# Fitting a minibinder to a TetR/AcrR family regulator

How can a small protein cover greasy side chains while accommodating the charges beside them? That is the problem posed by this site on a TetR/AcrR family transcriptional regulator from Alphaproteobacteria. Our binder has 64 residues and presents two helices to it.

Target sequence: MSGRRSKTRQKILEAAAEISRESGPGNLSLEAVAARAGVSKGGLLYHFPSKTALLKAVVESFVISFDEELARRKEAKAGGADAMLAAYLELFVEDHDCRRPPPSGLLAALSQDPDFLAPVRKHNRALLDRMRQTASDPAMALVVYLAIQGMRGMNLLGLDVMSDEEFTEAVDKLKAIVGVA

Starting binder: MSDILWRALILINKFERLEERMDDDGEESEEDEELEELLIEEIETIIKAYDDRERRRRRRRRRR

Computed backbone of the complex, before any changes:
């Protein structure tokens, strides 16, 4: 496996994200992305055989970015007993400020496809395992995880009824539980 | 980021289902094209949310 493949792939993804921000993802063309990335169309197609594959990879990069950012923040807190939980809580608070409406058709999809959220369940299982394995108190980690994911799930479903003040109270309590200021 | 993350994972699943249908048919149908357009709109929402978060991170790190 060539390490240069990863660098070229990343350049293509960055170009796709730039064009998507500038003109919208619907205006994304493989030729425009290749030109922006400084690669041939054939080189782009080696990595991304279709526009659909490219768009999927752009979305996948956000999942990778989350894992990388969590690792970076955990590393920055390496002196603390609960660095992973503190890092995750920090990311949760930042993401709450980016609140967005529920995805279109979410409830209908859940009723018709019991495996619709399987990727979310898989990712969450792995994250929770890591949190419990590294936490000073694995049961505390479970409670903090449930609180955060509960607030996330309620917001995603449009069921979040907390005021801004109540949200702040909950976050302050979670910070105290994990031992962060 | 968990909200962006869940949206991204859900969207990836939708893309995988679209890819499986296209492989089975050998050609893209009108229904597949309409689904792809809807997925593109969801991608735009995720990109905007990500960019908004990154701008806030930059503002918080600056002291002026």
């Amino acid at each position: 496996m060539s390490g240069r493949r990863s660098k070229t792939r990343q350049k293509i993804l960055e170009a796709a994200a730039e064009i998507s921000r500038e003109s919208g993802p619907g205006n994304l063309s493989l030729e425009a992305v290749a030109a922006r990335a400084g690669v041939s169309k054939g080189g782009l197609l080696y990595h991304f055989p279709s526009k659909t594959a490219l768009l999927k990879a752009v979305v996948e990069s956000f999942v990778i970015s989350f894992d990388e950012e969590l690792a970076r923040r955990k590393e920055a807190k390496a002196g603390g007993a609960d660095a992973m939980l503190a890092a995750y809580l920090e990311l949760f608070v930042e993401d709450h400020d980016c609140r967005r409406p529920p995805p279109s058709g979410l409830l209908a999809a859940l009723s018709q496809d019991p495996d619709f959220l399987a990727p979310v369940r898989k990712h969450n299982r792995a994250l929770l395992d890591r949190m419990r394995q590294t936490a000073s108190d694995p049961a505390m980690a479970l409670v903090v995880y449930l609180a955060i994911q509960g607030m996330r799930g309620m917001n995603l479903l449009g069921l979040d009824v907390m005021s801004d003040e109540e949200f702040t109270e909950a976050v302050d309590k979670l910070k105290a539980i994990v031992g962060v200021a | 980021m968990s909200d962006i993350l869940w949206r991204a994972l859900i969207l990836i699943n939708k893309f995988e289902r679209l890819e499986e249908r296209m492989d089975d048919d050998g050609e893209e149908s009108e229904e597949d094209e309409e689904l792809e357009e809807l997925l593109i709109e969801e991608i735009e929402t995720i990109i905007k949310a990500y960019d908004d978060r990154e701008r806030r991170r930059r503002r918080r790190r600056r002291r002026r």

All structures and outcomes here are computed, with each effect coming from a comparison of predicted interfaces. Each candidate is built on the reference, the best design so far, and compared with it. Mutations always belong to the binder, and the residues they contact belong to the target.

## Candidate 1

Binder Trp6 rests against target Val120, Gln149, Arg152 and Gly153. Arg7 touches Pro103 and hydrogen-bonds to the Pro101 backbone, while Glu41 has no steady partner. Would W6E + R7I + E41H be a gain or a loss for predicted binding?

Result: A gain, and this becomes the reference. The pose shifts: Glu6 keeps Val120 and forms a salt bridge with Arg152, Ile7 meets Leu156, and His41 meets Pro25. Charge pairing and nonpolar packing plausibly both help, though their shares cannot be separated.

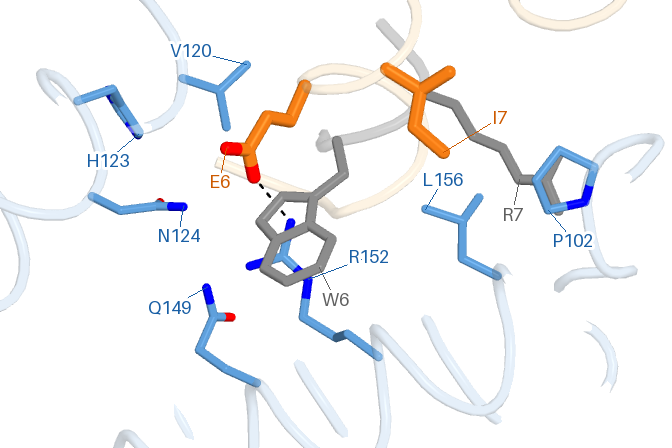
W6E and R7I near target Val120, Arg152 and Leu156, with old side chains gray, new ones orange and target residues blue. Dashes in these pictures mark polar contacts in a single prediction; the discussion ignores those that don't recur across predictions.

## Candidate 2

Binder Ala8 sits against target Val59, and Leu39 grazes Leu106. Would dropping A8R + L39Y from the panel mean missing a better predicted binder?

Result: No, predicted binding falls sharply, and no reliable pose emerges. Forcing a charge against Val59 may be costly, but Tyr39 could also be responsible.

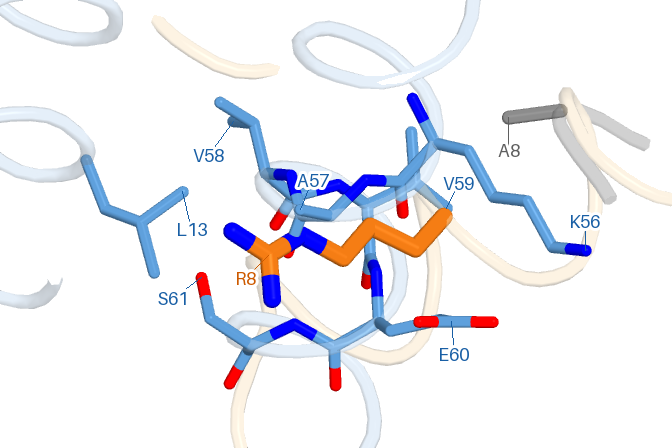
A8R laid onto the reference pose, near target Val59 and Glu60.

## Candidate 3

Binder Leu5 lies against target Phe62 and Val63; Arg60 has no lasting contact. What is the predicted binding consequence of L5M + R60Y?

Result: Decline. Met5 keeps Phe62 but loses Val63, and Tyr60 finds no partner. Branched leucine may fill this nonpolar patch better.

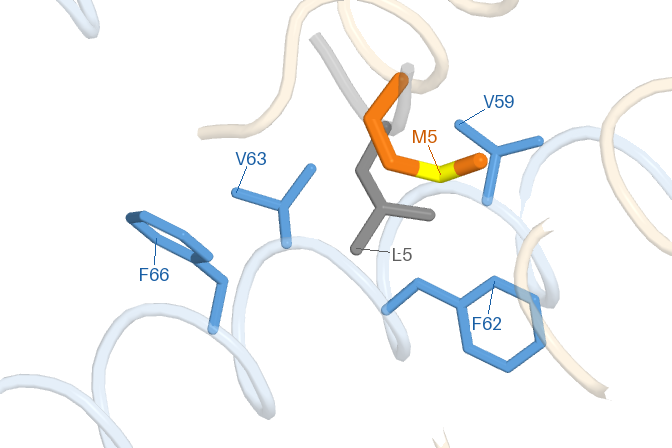
L5M beside target Phe62 and Val63.

## Candidate 4

Binder Lys48 leans on target Arg21, and Arg56 brushes Cys98. True or false: K48P + R56E would cost the binder some predicted binding.

Result: True. Pro48 only skims Ser20, Glu56 has no steady partner, and binder Glu44 loses backbone hydrogen bonds to Asn27 and Leu28. Proline lacks an amide hydrogen and probably disturbs the second helix.

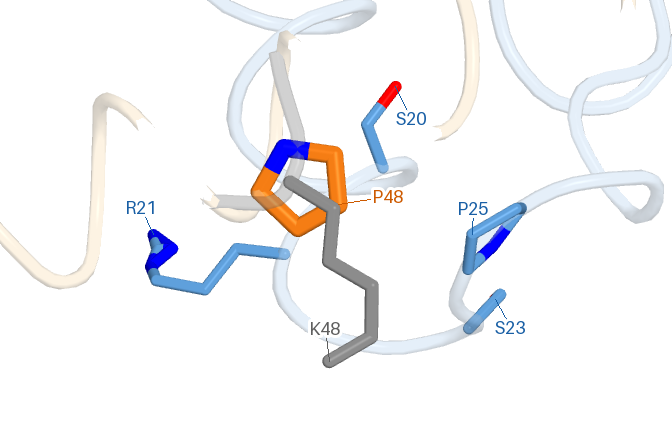
K48P near target Ser20 and Arg21.

## Candidate 5

Binder Asp3 touches target Arg152, Ile12 touches Lys56 and Val59, and Phe15 touches Thr52. Is D3W + I12V + F15Y predicted to raise affinity?

Result: No, predicted affinity drops. Trp3 adds Leu156, Val12 keeps both partners, and Tyr15 hydrogen-bonds to Thr52. These contacts do not explain the decline, though losses along the second helix, including Ile47 against target Leu55, may contribute.

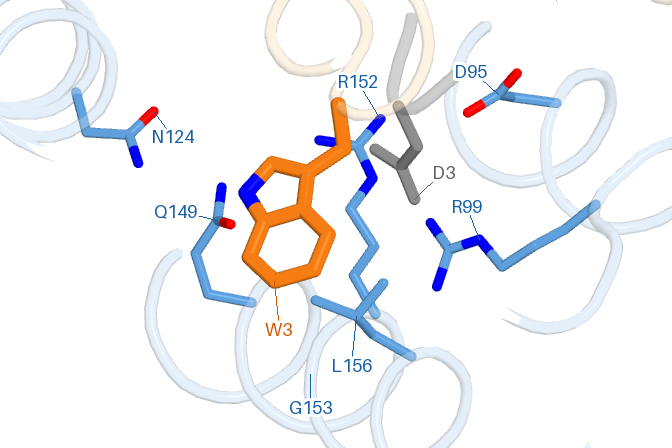
D3W near target Arg152 and Leu156.

## Candidate 6

Binder Ser2 contacts target Phe66, Leu11 contacts Leu106, and Ile40 lightly touches Lys51, Thr52 and Leu55. Is S2T + L11R + I40T a predicted gain or loss?

Result: A loss. Thr2 moves to Asp95, Thr40 rests on Lys51 and Leu55, and Arg11 just reaches Ala109. Giving up the leucine pairing with Leu106 is a plausible cost.

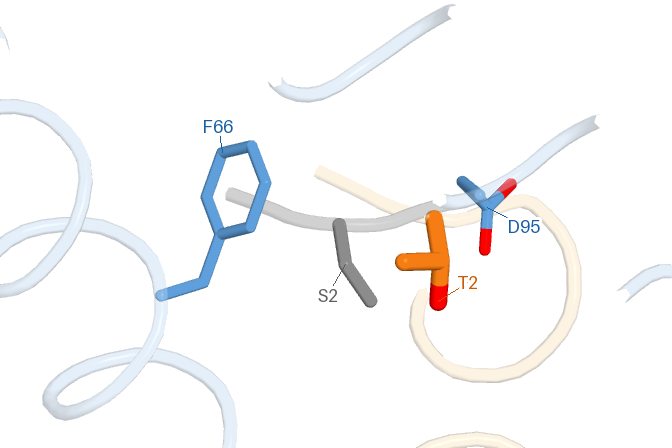
S2T with target Phe66 and Asp95.

## Candidate 7

Binder Ile10 nestles among target Phe116, Leu117 and Val120, while Leu11 and Leu38 both touch Leu106. If we set aside I10N + L11M + L38F, do we miss a better predicted binder?

Result: No, this candidate is predicted to be far weaker, with no dependable pose. Asn10 is a natural suspect, since nonpolar neighbors cannot satisfy its amide, but both Leu106 contacts change too.

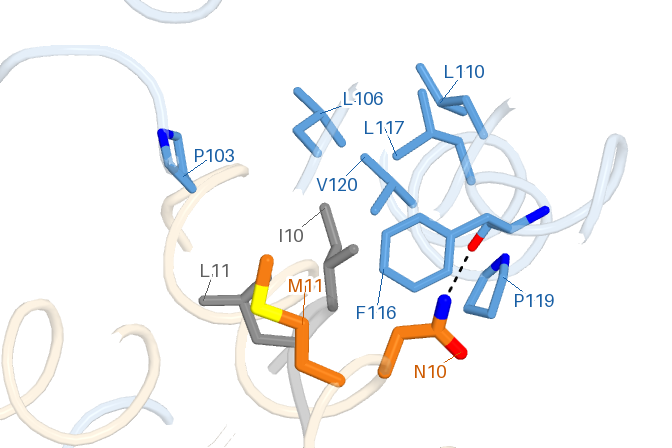
I10N and L11M near target Leu106, Phe116, Leu117 and Val120.

## Candidate 8

Binder Asp3 meets target Arg152, Leu5 meets Phe62 and Val63, and Lys14 lies along Phe116. Which word describes the predicted effect of D3S + L5V + K14E on binding?

Result: Decline. Ser3 hydrogen-bonds to Arg152, and Val5 keeps both partners. Glu14 trades Phe116 for Ala109 and sits near Asp113, where like charges probably repel.

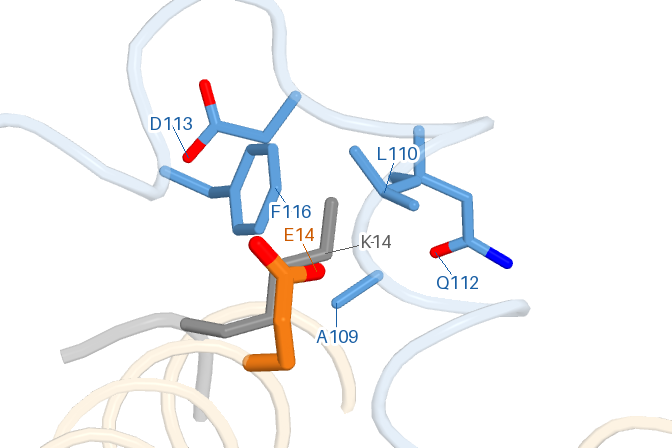
K14E near target Ala109, Asp113 and Phe116.

## Candidate 9

Binder Ile10 contacts target Phe116, Leu117 and Val120. Arg17 pairs with Asp113 and touches Asp115, and Glu42 touches Pro103 and Leu106. True or false: I10Y + R17Q + E42P is expected to weaken binding.

Result: True, and severely; no credible pose remains. Tyrosine may crowd the cluster, glutamine cannot form the salt bridge, and proline may bend the helix. Any could be decisive.

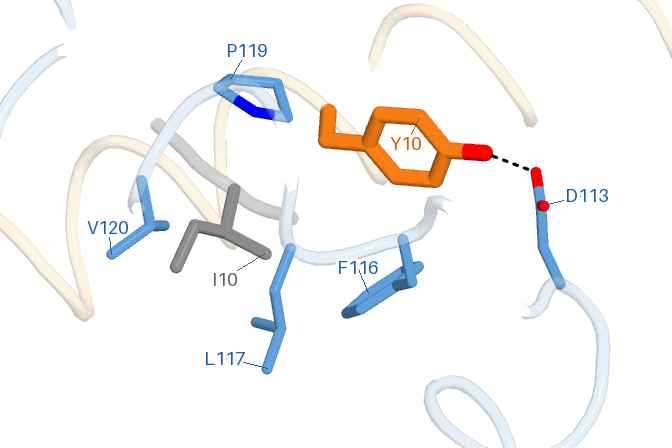
I10Y near target Phe116, Leu117 and Val120.

## Candidate 10

Binder Asp3 touches target Arg152, Ile12 spans Lys56 and Val59, and Arg60 has no stable partner. Does D3H + I12A + R60Y improve predicted affinity?

Result: No, it lowers it greatly. His3 adds Leu156 and Tyr60 stays unengaged, while Ala12 retains only Lys56. Alanine is probably too short to cover Val59, although that may not explain so large a fall.

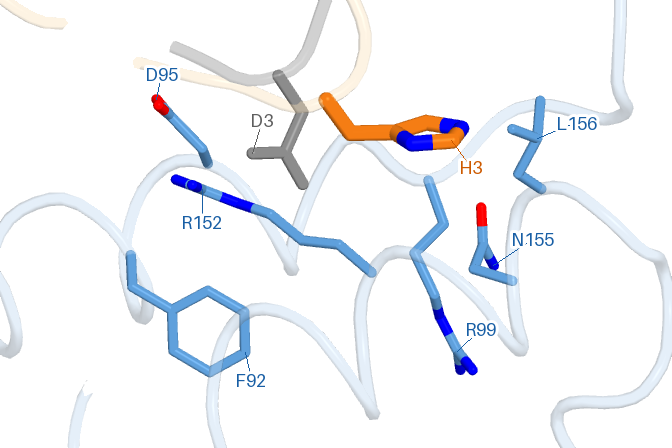
D3H near target Arg152 and Leu156.

## Candidate 11

Binder Ser2 touches target Phe66. Glu44 hydrogen-bonds to the backbone of Gly26, Asn27 and Leu28, touches Leu55 and pairs with Lys51. Would S2Q + E44D bring a predicted gain or loss?

Result: Neither one, so the reference stays. In a shifted pose, Gln2 keeps Phe66, reaches Arg152 and hydrogen-bonds to Tyr88 and Asn124, while the shorter Asp44 touches only Pro25. Gains at one position may offset losses at the other.

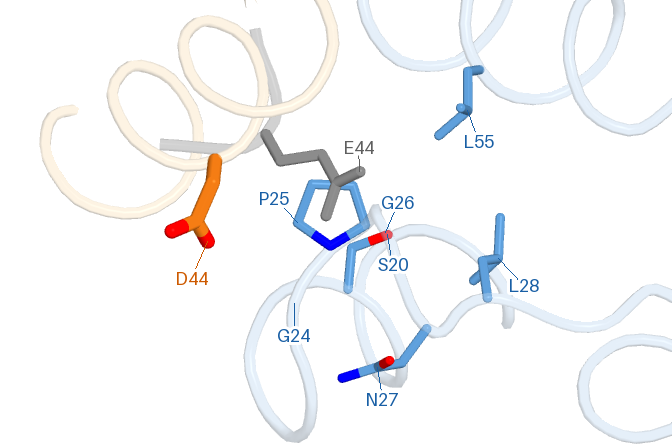
E44D beside the target loop from Gly24 to Leu28.

## Candidate 12

Binder Ile12 rests on target Lys56 and Val59, Leu38 on Leu106, and Tyr50 on Phe62. Would leaving out I12M + L38D + Y50I overlook a better predicted binder?

Result: No, predicted binding is much poorer, and the pose is uncertain. Three packing contacts change together; a carboxylate beside Leu106 seems especially unsuitable.

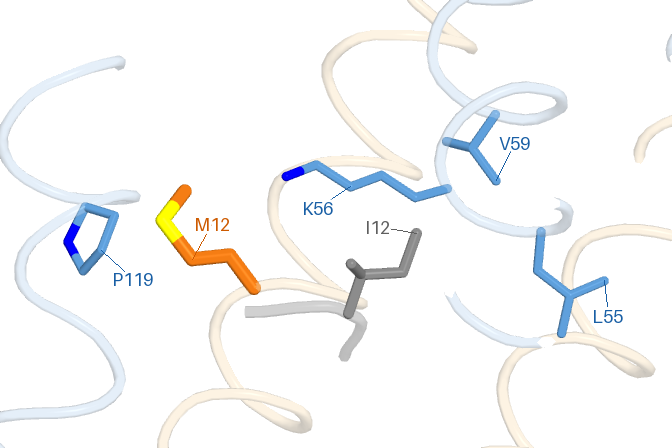
I12M laid onto the reference pose, near target Lys56 and Val59.

## Candidate 13

Binder Asp3 contacts target Arg152, Glu42 contacts Pro103 and Leu106, and Arg57 forms a salt bridge with Glu94. What does D3G + E42K + R57T do to predicted binding?

Result: Weakens. Gly3 hardly reaches Asp95 or Arg152, Lys42 keeps only Pro103, and Thr57 merely grazes Glu94. The lost salt bridge and thinner packing probably both matter.

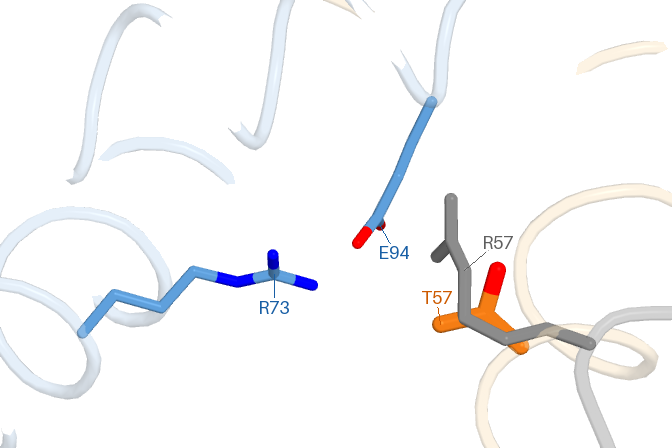
R57T near target Arg73 and Glu94.

## Candidate 14

Binder Asp3 lies against target Arg152, Leu9 against Val59, and Phe15 against Thr52. True or false: D3Q + L9M + F15E would sacrifice some predicted binding.

Result: False; predicted binding improves, and this becomes the reference. Gln3 keeps its Arg152 contact and hydrogen-bonds to that residue's backbone. Met9 lightly touches Val59, Pro119 and Val120, and Glu15 stays on Thr52. Elsewhere, binder Glu6 gains a hydrogen bond to Asn124. Glutamine's reach may help, but its effect is not isolated.

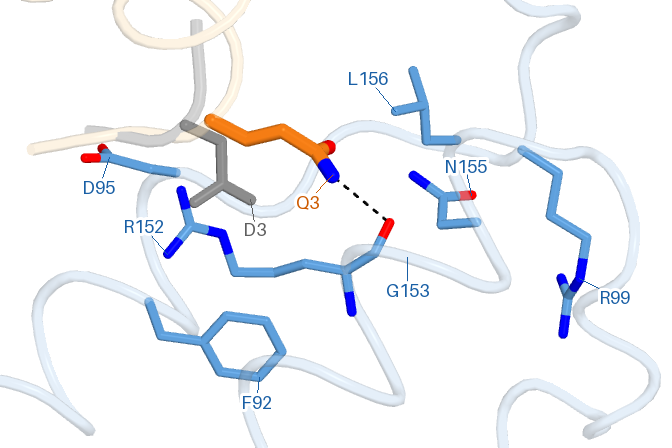
D3Q near target Arg152, Asn155 and Leu156.

## Candidate 15

Binder Glu15 touches target Thr52, and Asp51 forms a salt bridge with Arg21. Is E15L + D51L a predicted gain in affinity?

Result: Yes, and it becomes the reference. Leu15 stays on Thr52, while Leu51 fits against Ala17, Arg21 and Phe62. Binder Lys48 and Tyr50 gain hydrogen bonds to the target backbone, though Glu44 loses two. Covering nonpolar surface may be worth more than the salt bridge, and both leucines also favor a helix.

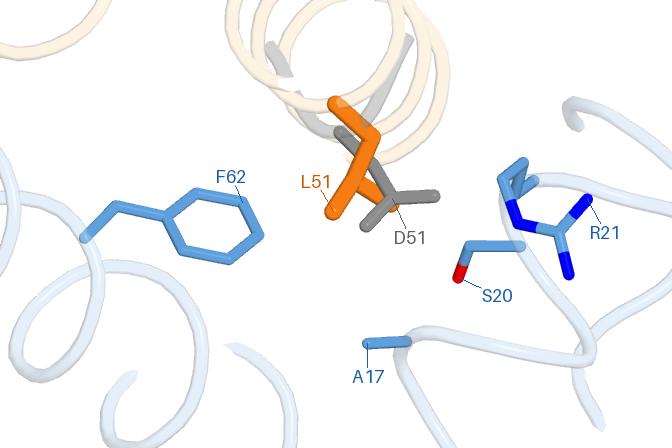
D51L among target Ala17, Arg21 and Phe62.

## Candidate 16

Binder Ala8 touches target Val59, and Arg55 sits near the like charge of Arg21. For predicted binding, is A8L + R55E a gain or a loss?

Result: Neither, and the reference stands. Leu8 keeps Val59, and Glu55 rests against Arg21, removing the like-charge pairing without evident net benefit. Since leucine fits at position 8, arginine's charge or length, or the accompanying L39Y, may explain candidate 2.

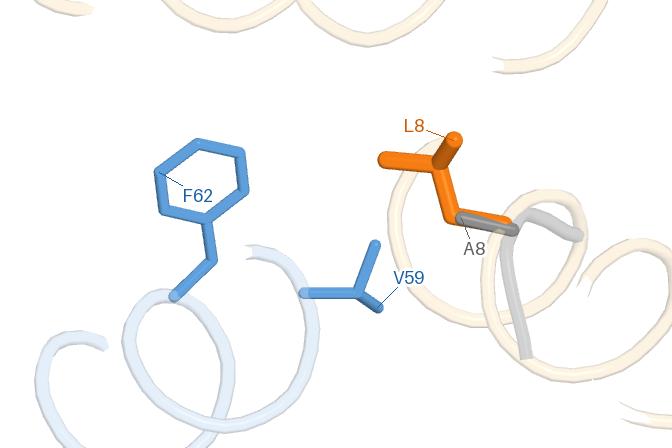
A8L near target Val59 and Phe62.

## Candidate 17

Binder Arg53 makes a salt bridge and a backbone hydrogen bond with target Asp95. Arg61 pairs with Glu69 but also lies against positive Arg72. Would skipping R53Q + R61Y mean missing a better predicted binder?

Result: No, predicted binding is about the same, so the reference is kept. Gln53 still touches Asp95, and Tyr61 brushes Arg72. Both salt bridges vanish, suggesting that they add little or that relieving repulsion from Arg72 compensates.

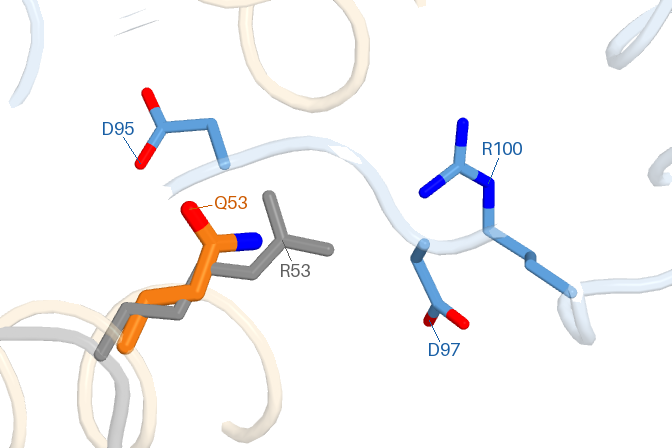
R53Q near target Asp95, Asp97 and Arg100.

## What this target wants

The best design is candidate 15, which carries D3Q + W6E + R7I + L9M + F15L + E41H + D51L relative to the start. It is predicted to bind far better than the starting binder, with a confidently modelled interface.

Final binder: MSQILEIAMILINKLERLEERMDDDGEESEEDEELEELLIHEIETIIKAYLDRERRRRRRRRRR

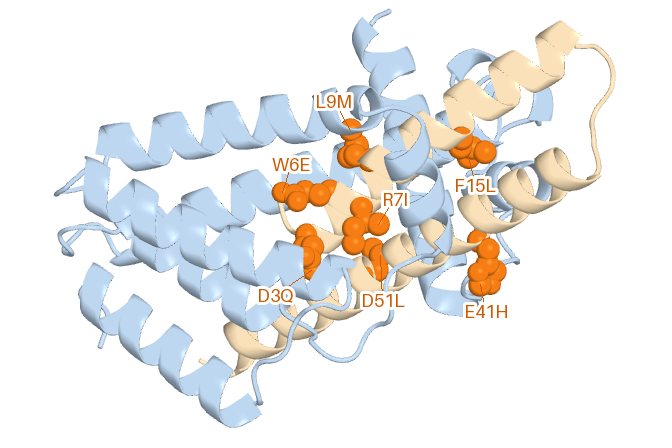
The final complex, with the target pale blue, the binder pale orange and side chains that differ from the start as orange spheres.

Because mutations always come in groups, advice on single positions is inference. The predictions favor aliphatic side chains along the binder's first helix: Leu5 on target Phe62 and Val63, Ile7 and Leu11 on Leu106, Ile10 on Leu117 and Val120, and Ile12 on Val59. Position 8 accepts alanine or leucine. On the second helix, binder Ile47, Tyr50 and Leu51 gather around target Phe62.

Around this core, they favor polar groups with matching partners: binder Gln3 with the target's Arg152 backbone, Glu6 with Asn124, Arg17 with Asp113, Glu44 with Lys51, and Arg57 with Glu94. The binder's arginines at 53 and 61 appear replaceable.

The predictions disfavor proline within the second helix, charge at binder positions 8, 11 and 38, an acid near target Asp113, a polar or bulky replacement for binder Ile10, and a shorter side chain at position 12.